Side-chain swaps in an antibody against a bacterial thermal regulator

An arginine projects from a helix of the bacterial lineage-specific thermal regulator protein, and the starting antibody Fv meets it with acidic side chains from both the heavy chain (HC) and the light chain (LC). All structures and binding outcomes here are computed from a model's assessment of the interface, not measured.

Target: MAKSPAPALLQGTLDLLILHALQRGSLHGYAIAQTIHLLSDEVLRVEEGSLYPALYRLELDGAIAATWGLSENNRKAKYYELTRHGRRVLAAQHDTWTRLSMAVGRVLANQP

Starting design: VH: QITLKESGPTLVKPTQTLTLTCTFSGFPNELEAGVQSWIRQPPGKALEWLASIYENDTKFYNPSLKSRLTVTKDTSKNQVVLTMTNMDPVDTATYYCARIDTIFFDYWGQGTLVTVSS VL: DIQMTQSPSSLSTSVGDRVTITCRASQDVSNRLAWYQQKPGKAPKLLIYDADSLESGVASRFSGSGSGTDFTFTISSLQPEDVATYFCQQAGIIPFTFGQGTKLEIK

The predicted pose of the binder on its target:
Amino acid sequence: MAKSPAPALLQGTLDLLILHALQRGSLHGYAIAQTIHLLSDEVLRVEEGSLYPALYRLELDGAIAATWGLSENNRKAKYYELTRHGRRVLAAQHDTWTRLSMAVGRVLANQP
Amino acid sequence: QITLKESGPTLVKPTQTLTLTCTFSGFPNELEAGVQSWIRQPPGKALEWLASIYENDTKFYNPSLKSRLTVTKDTSKNQVVLTMTNMDPVDTATYYCARIDTIFFDYWGQGTLVTVSS
Amino acid sequence: DIQMTQSPSSLSTSVGDRVTITCRASQDVSNRLAWYQQKPGKAPKLLIYDADSLESGVASRFSGSGSGTDFTFTISSLQPEDVATYFCQQAGIIPFTFGQGTKLEIK
Repeated sequence: MAKSPAPALLQGTLDLLILHALQRGSLHGYAIAQTIHLLSDEVLRVEEGSLYPALYRLELDGAIAATWGLSENNRKAKYYELTRHGRRVLAAQHDTWTRLSMAVGRVLANQP
Repeated sequence: QITLKESGPTLVKPTQTLTLTCTFSGFPNELEAGVQSWIRQPPGKALEWLASIYENDTKFYNPSLKSRLTVTKDTSKNQVVLTMTNMDPVDTATYYCARIDTIFFDYWGQGTLVTVSS
Repeated sequence: DIQMTQSPSSLSTSVGDRVTITCRASQDVSNRLAWYQQKPGKAPKLLIYDADSLESGVASRFSGSGSGTDFTFTISSLQPEDVATYFCQQAGIIPFTFGQGTKLEIK
């Protein structure tokens, strides 16, 4: 069966998806990517080359915090969770995305 | 007014199982309300973190006590429950329920002293 | 487990004095360190998180600094209501661990 190419993420949407994935608790990096994949009905695939630079930026920005712990396989894993700042950033980015997606939808539905 | 309150037995015999309940209220966001931890303080000693549970049911246990600890939640009752098996007199301590926020404990219950003795 | 060693274990000083308490982690915990105040018979209260960030509603005379393994907590001008035990907590590596505390008294 031929694979369909995964749709490209719009600029800045990966941060929103990461923050959304973390809003209910701590996850390690693989689990974040898996959560995005499953919630998108397996449409969005976040590669390590995109995921970990975004996690690094979000941590430097103070939106997420990391702690080393043990995974379900009893191996060391870096776990991430939202900070107070991260919850505010999530809300703001979600609002911005909602307004953008509605505005784009209106343009596409209306005649030029 | 955010509150956390520990409830359960104050006297337990050695080898018995301790069950403590944390009841919480007053959180403005239910997501924040569902993230709780258990920490104990033996008389005159340092605090010891026991377990944390997040809304997504991610759980962390102190590895030295993991075989004895179970943490569960009942969001319909605003409760988090700690079970600790095979209690020993060295487990005598004040047990606190606390909210974990970004790996730190920003709200604490008043604590409940649990004495383990014959 | 990360051991947290506080110094001094107790301190007696005067109202208005500057108080300094140190905390050393046995391994690098980055900036993942908090400071708590505990008065007798009461639950702990979070004062400082992420080594140097002041918790909301906490007086500005309290501050923290440091990263890695060496951390400092400061009260710029001691007030009578600051009599308590102070302790640090690291969150860089599970299990989360606490210092043994520093008992602060007024002469």

Numbering runs sequentially along each chain, and residues without an HC or LC label belong to the target. Each round is compared with the baseline, the best design so far.

Round 1 makes the swap HC E55Y. The glutamate lies against R24, forming a salt bridge and a backbone hydrogen bond with it. Predicted affinity is far lower. The variant has no reliable pose, so loss of the charge pair is only a possible cause.

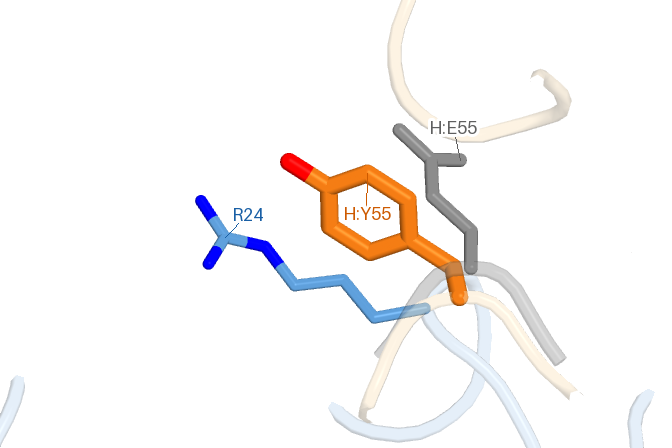
HC E55Y beside target R24, with the old side chain gray, the new one orange and target residues blue. The close-ups each come from a single predicted structure, whose polar contacts are dashed; the text counts only contacts that most of the models share.

Round 2 tries HC D101A, replacing an aspartate that rests on R84 and pairs with both R84 and R87. The modelled interaction gets much weaker, and no dependable pose emerges. In this baseline, the helical arginines may need the aspartate to offset their charge.

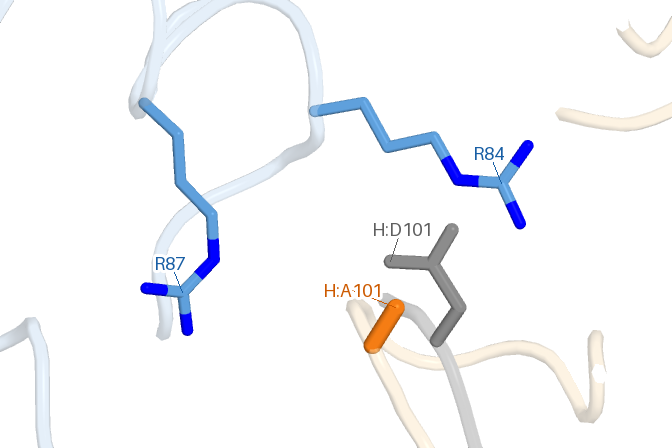
HC D101A with target R84 and R87.

In round 3, LC R32G replaces an arginine that pairs with E59, touches A65 and hydrogen-bonds to the A66 backbone. The variant is expected to be a far weaker binder. Its placement is uncertain, but glycine has no side chain to supply those contacts.

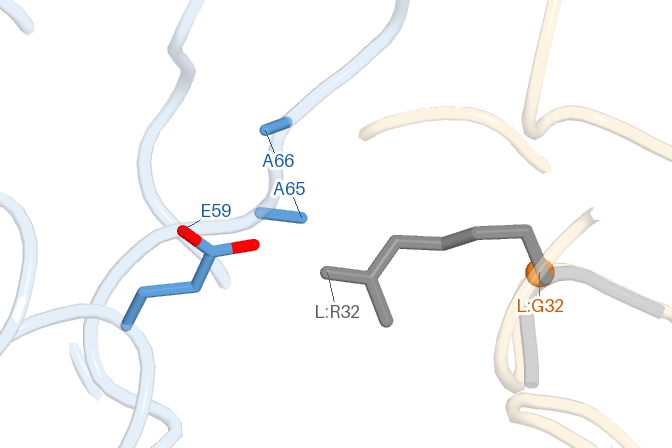
LC R32G with target E59, A65 and A66.

Round 4 tests LC E55S at a glutamate salt-bridged to R84. Predicted affinity is much lower, with no trustworthy pose. A short, neutral serine probably cannot stand in for the carboxylate.

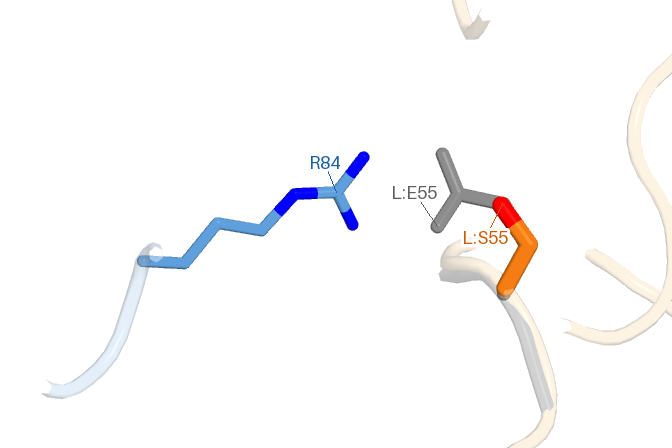
LC E55S near target R84, with the variant laid onto the earlier pose.

Round 5 combines HC F60Y + HC D106S. The phenylalanine sits against S26 and Y79, while the aspartate pairs with R84. The modelled interaction becomes far weaker and its geometry unclear. The added hydroxyl, the missing charge or both could be responsible.

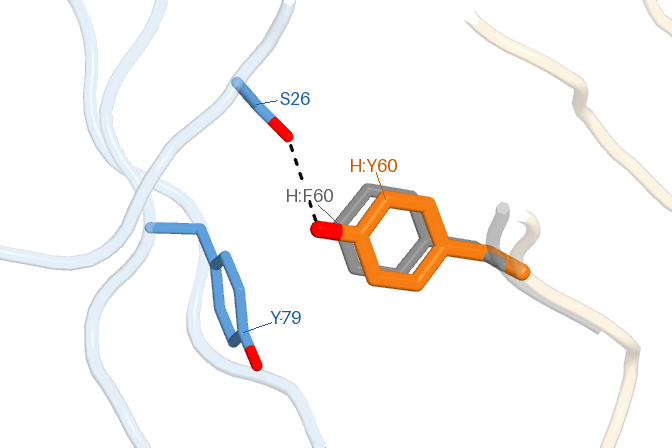
HC F60Y with target S26 and Y79.

Round 6 makes LC I93Y, where isoleucine only grazes T67 and W68. Predicted affinity is higher, and the swap enters the baseline. The tyrosine lies against W68, suggesting that its broad ring reaches the tryptophan better than isoleucine does.

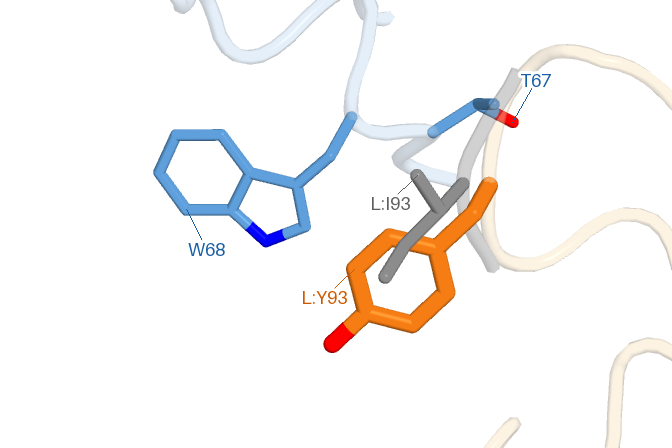
LC I93Y with target T67 and W68.

Round 7 tries LC R32M at an arginine that, in this baseline, rests on A65. A much weaker binder is expected, and the pose is unresolved. Since neither glycine nor methionine serves, the charged, hydrogen-bonding tip may matter more than length alone.

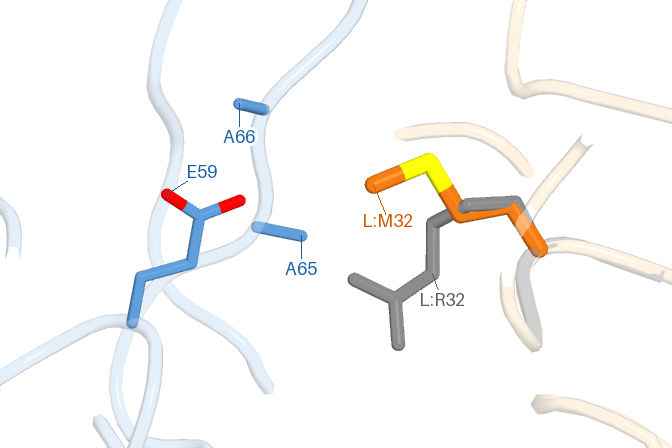
LC R32M near target E59, A65 and A66, with the variant laid onto the earlier pose.

In round 8, HC I103G replaces an isoleucine that touches E81 and hydrogen-bonds to it through the backbone. The modelled interaction gets much stronger, making this the baseline. Glycine hardly meets E81, but HC T102 now contacts A65 and HC E32 pairs with R87. Removing a branched side chain probably lets the loop settle more comfortably.

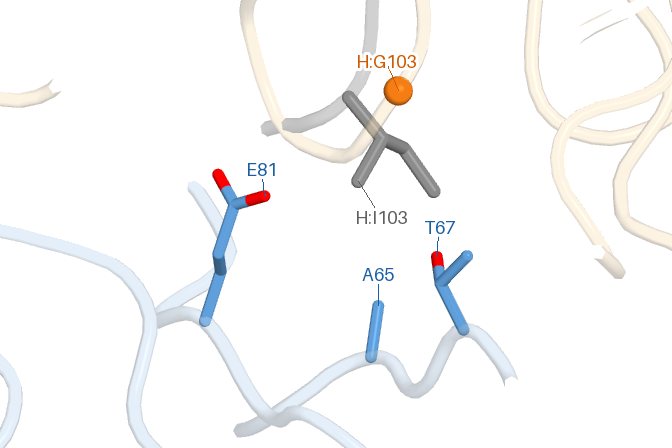
HC I103G with target A65, T67 and E81.

Round 9 joins HC E32D + HC E55Y. Both glutamates touch R24; the first pairs with R87, while the second holds R24 by a salt bridge and a backbone hydrogen bond. Predicted affinity is about the same, and the baseline stays. The shorter aspartate scarcely reaches R87, the tyrosine lies on R24, and HC L31 gains contact with Q23 and R24. Unlike in round 1, HC E55Y is tolerated, perhaps because the other swaps have changed its setting.

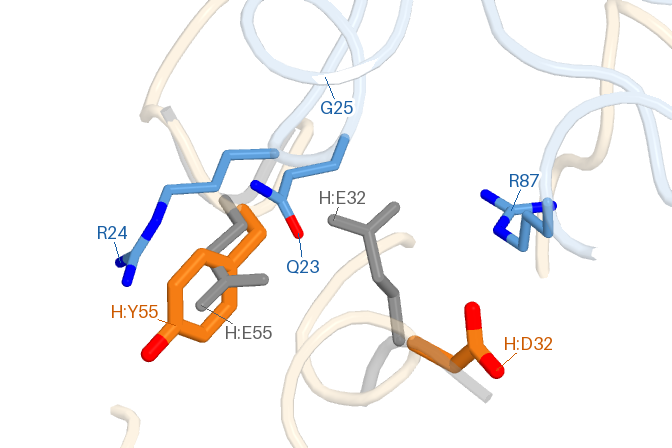
HC E32D + HC E55Y with target Q23, R24, G25 and R87.

Round 10 tests LC Y93N at the tyrosine resting on W68. The modelled interaction is essentially unchanged, and tyrosine is kept. Asparagine only brushes T67 and W68, so the ring appears dispensable here, and its packing may not fully explain round 6.

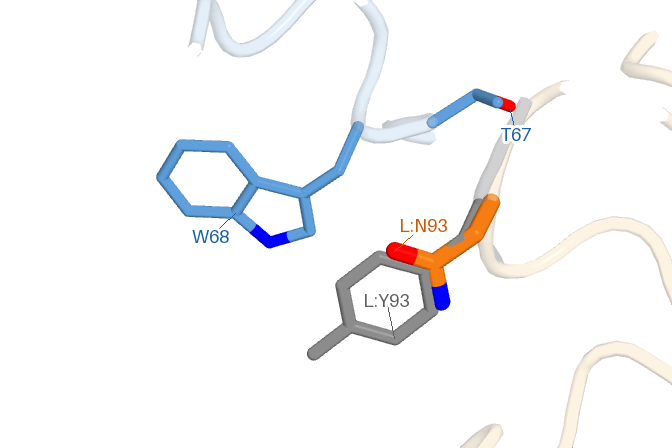
LC Y93N with target T67 and W68.

Round 11 makes HC V35R + LC G92L. The valine has no lasting target contact, and the glycine shares a backbone hydrogen bond with W68. This variant is expected to be a stronger binder and becomes the baseline. Leucine keeps that bond and adds packing against W68, while arginine forms a salt bridge with E81. HC L31 also meets Q23 and R24. These gains apparently outweigh placing HC R35 near R87 and HC D101 near E81, both like-charge pairs, but neither swap can be credited alone.

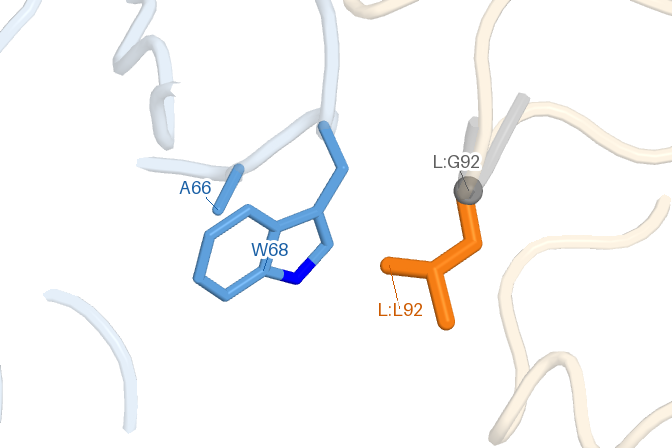
LC G92L with target A66 and W68.

Round 12 combines HC D101F + HC T102G. The aspartate, close to E81, bridges R84 and R87; the threonine touches A65, E81 and T83 and bonds to E81 through its backbone. Predicted affinity is lower. Phenylalanine lies on T83 and R84, glycine retains only the backbone bond, and HC E55 loses its salt bridge to R24. Lost charge pairing and lost threonine packing could each contribute.

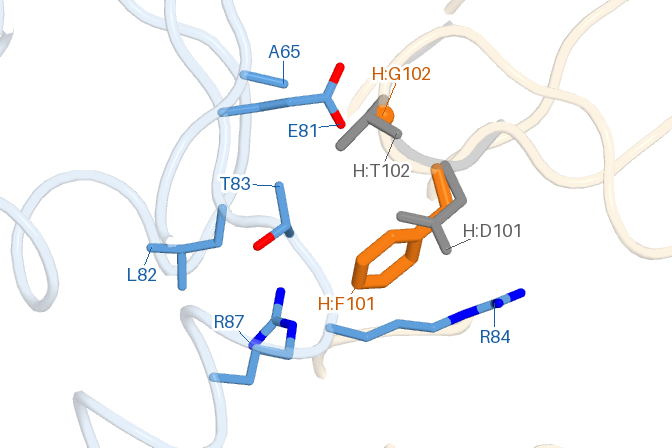
HC D101F + HC T102G with target A65, E81, L82, T83, R84 and R87.

Round 13 tries LC I94M, where isoleucine covers T67 and G69 and bonds backbone to backbone with W68. Predicted affinity holds level, and the swap is not kept. Methionine reproduces those contacts, suggesting that either hydrophobic shape fits.

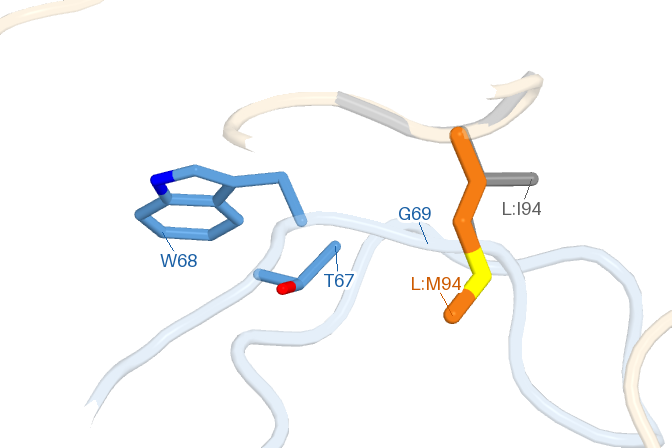
LC I94M with target T67, W68 and G69.

In round 14, HC L31T + HC E32H replaces a leucine touching Q23 and R24 and a glutamate paired with R87. The modelled interaction is about as strong as before, so the baseline stands. Neither new residue keeps a steady contact and the HC E55 salt bridge lapses, while HC R35 bonds to the Q23 backbone. The lost contacts seem peripheral or compensated.

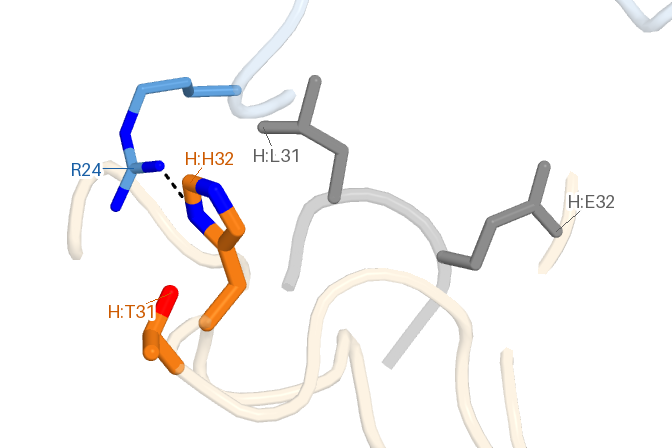
HC L31T + HC E32H near target R24, with the old binder laid onto the new pose.

Round 15 tests HC Y54M + HC D101N. The tyrosine spans G25, S26 and E81 and hydrogen-bonds to E81, and the aspartate pairs with R84 and R87. The expected result is a far weaker binder. Methionine touches only S26, asparagine makes little contact, and HC E55 loses its polar links to R24. Loss of the tyrosine's ring and hydroxyl is a plausible cause, though it is not tested alone.

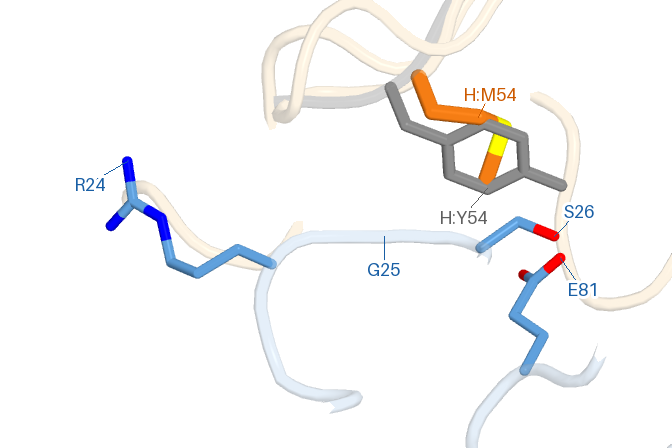
HC Y54M with target R24, G25, S26 and E81.

Round 16 makes HC P28E at a proline with no consistent target contact. Predicted affinity barely moves, and proline stays. The glutamate finds no partner either, probably because it is too far away.

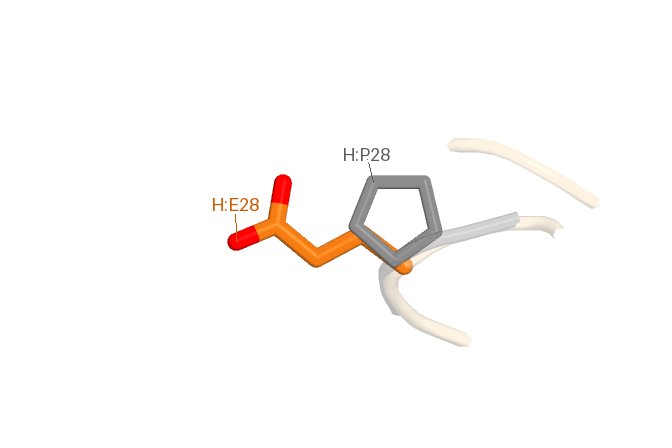
HC P28E, with no target residue close enough to draw.

Round 17 tries HC D101S at the aspartate that bridges R84 and R87 near E81. The modelled interaction keeps about the same strength, leaving the baseline in place. Serine only skims those residues, while HC R35 bonds to the Q23 backbone and HC T58 meets Y79. In contrast to round 2, removing the acid may now relieve repulsion from E81, and R87 has another partner in HC E32.

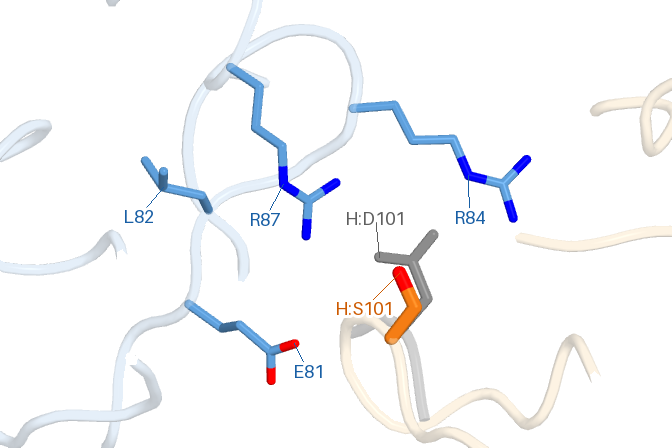
HC D101S with target E81, L82, R84 and R87.

Round 18 tests HC F60V at the ring lying against S26 and Y79. Predicted affinity is lower. Valine makes no lasting contact, and both the HC L31 packing and the HC E55 salt bridge disappear. It is probably too short to replace the ring.

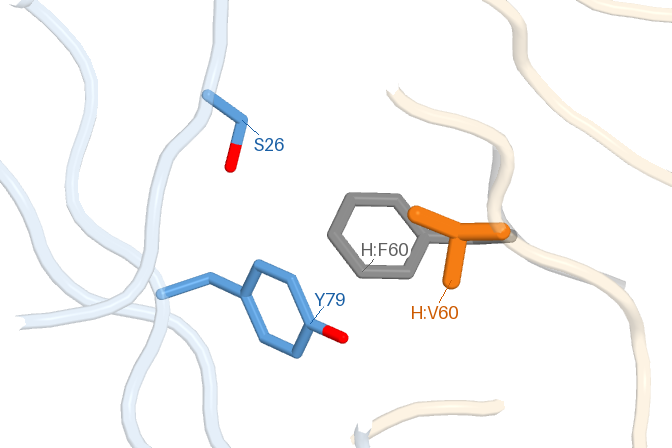
HC F60V with target S26 and Y79.

The best design overall is the round 11 baseline, carrying HC V35R + HC I103G + LC G92L + LC I93Y. Its interface is confidently modelled, and its predicted affinity is far higher than that of the starting design.

Final design: VH: QITLKESGPTLVKPTQTLTLTCTFSGFPNELEAGRQSWIRQPPGKALEWLASIYENDTKFYNPSLKSRLTVTKDTSKNQVVLTMTNMDPVDTATYYCARIDTGFFDYWGQGTLVTVSS VL: DIQMTQSPSSLSTSVGDRVTITCRASQDVSNRLAWYQQKPGKAPKLLIYDADSLESGVASRFSGSGSGTDFTFTISSLQPEDVATYFCQQALYIPFTFGQGTKLEIK

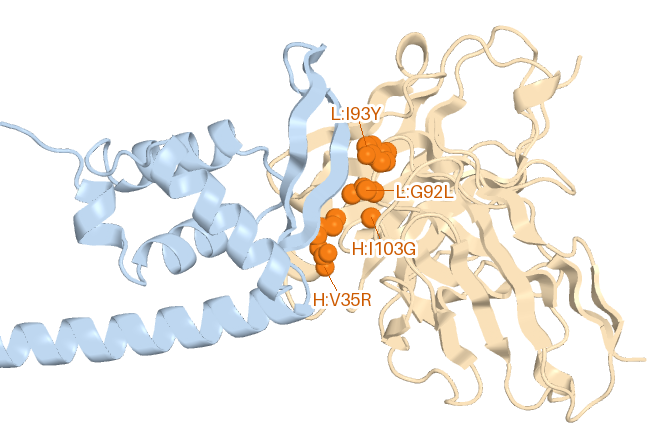
The whole final complex, with the target pale blue, the binder pale orange and side chains that differ from the start as orange spheres.

The predictions favor a binder that offers acids to the helical arginines and backbone hydrogen bonds with close packing to the strand around W68. LC E55 is the clearest case for an acid at R84, with HC D106 a likely companion. Along the strand, they favor arginine at LC 32, leucine at LC 92, tyrosine or asparagine at LC 93, and isoleucine or methionine at LC 94. Around E81, they favor glycine at HC 103, arginine at HC 35, tyrosine at HC 54 and threonine at HC 102, with HC F60 covering S26 and Y79. Support for HC 35, 54, 102 and 106 and for LC 92 comes only from paired swaps.

The changes to avoid are neutralizing LC R32 or LC E55, shrinking HC F60 and restoring isoleucine at HC 103. HC 28, 31 and 32 appear permissive, whereas the acids at HC 55 and HC 101 look replaceable only once the rest of the modelled interface is stronger.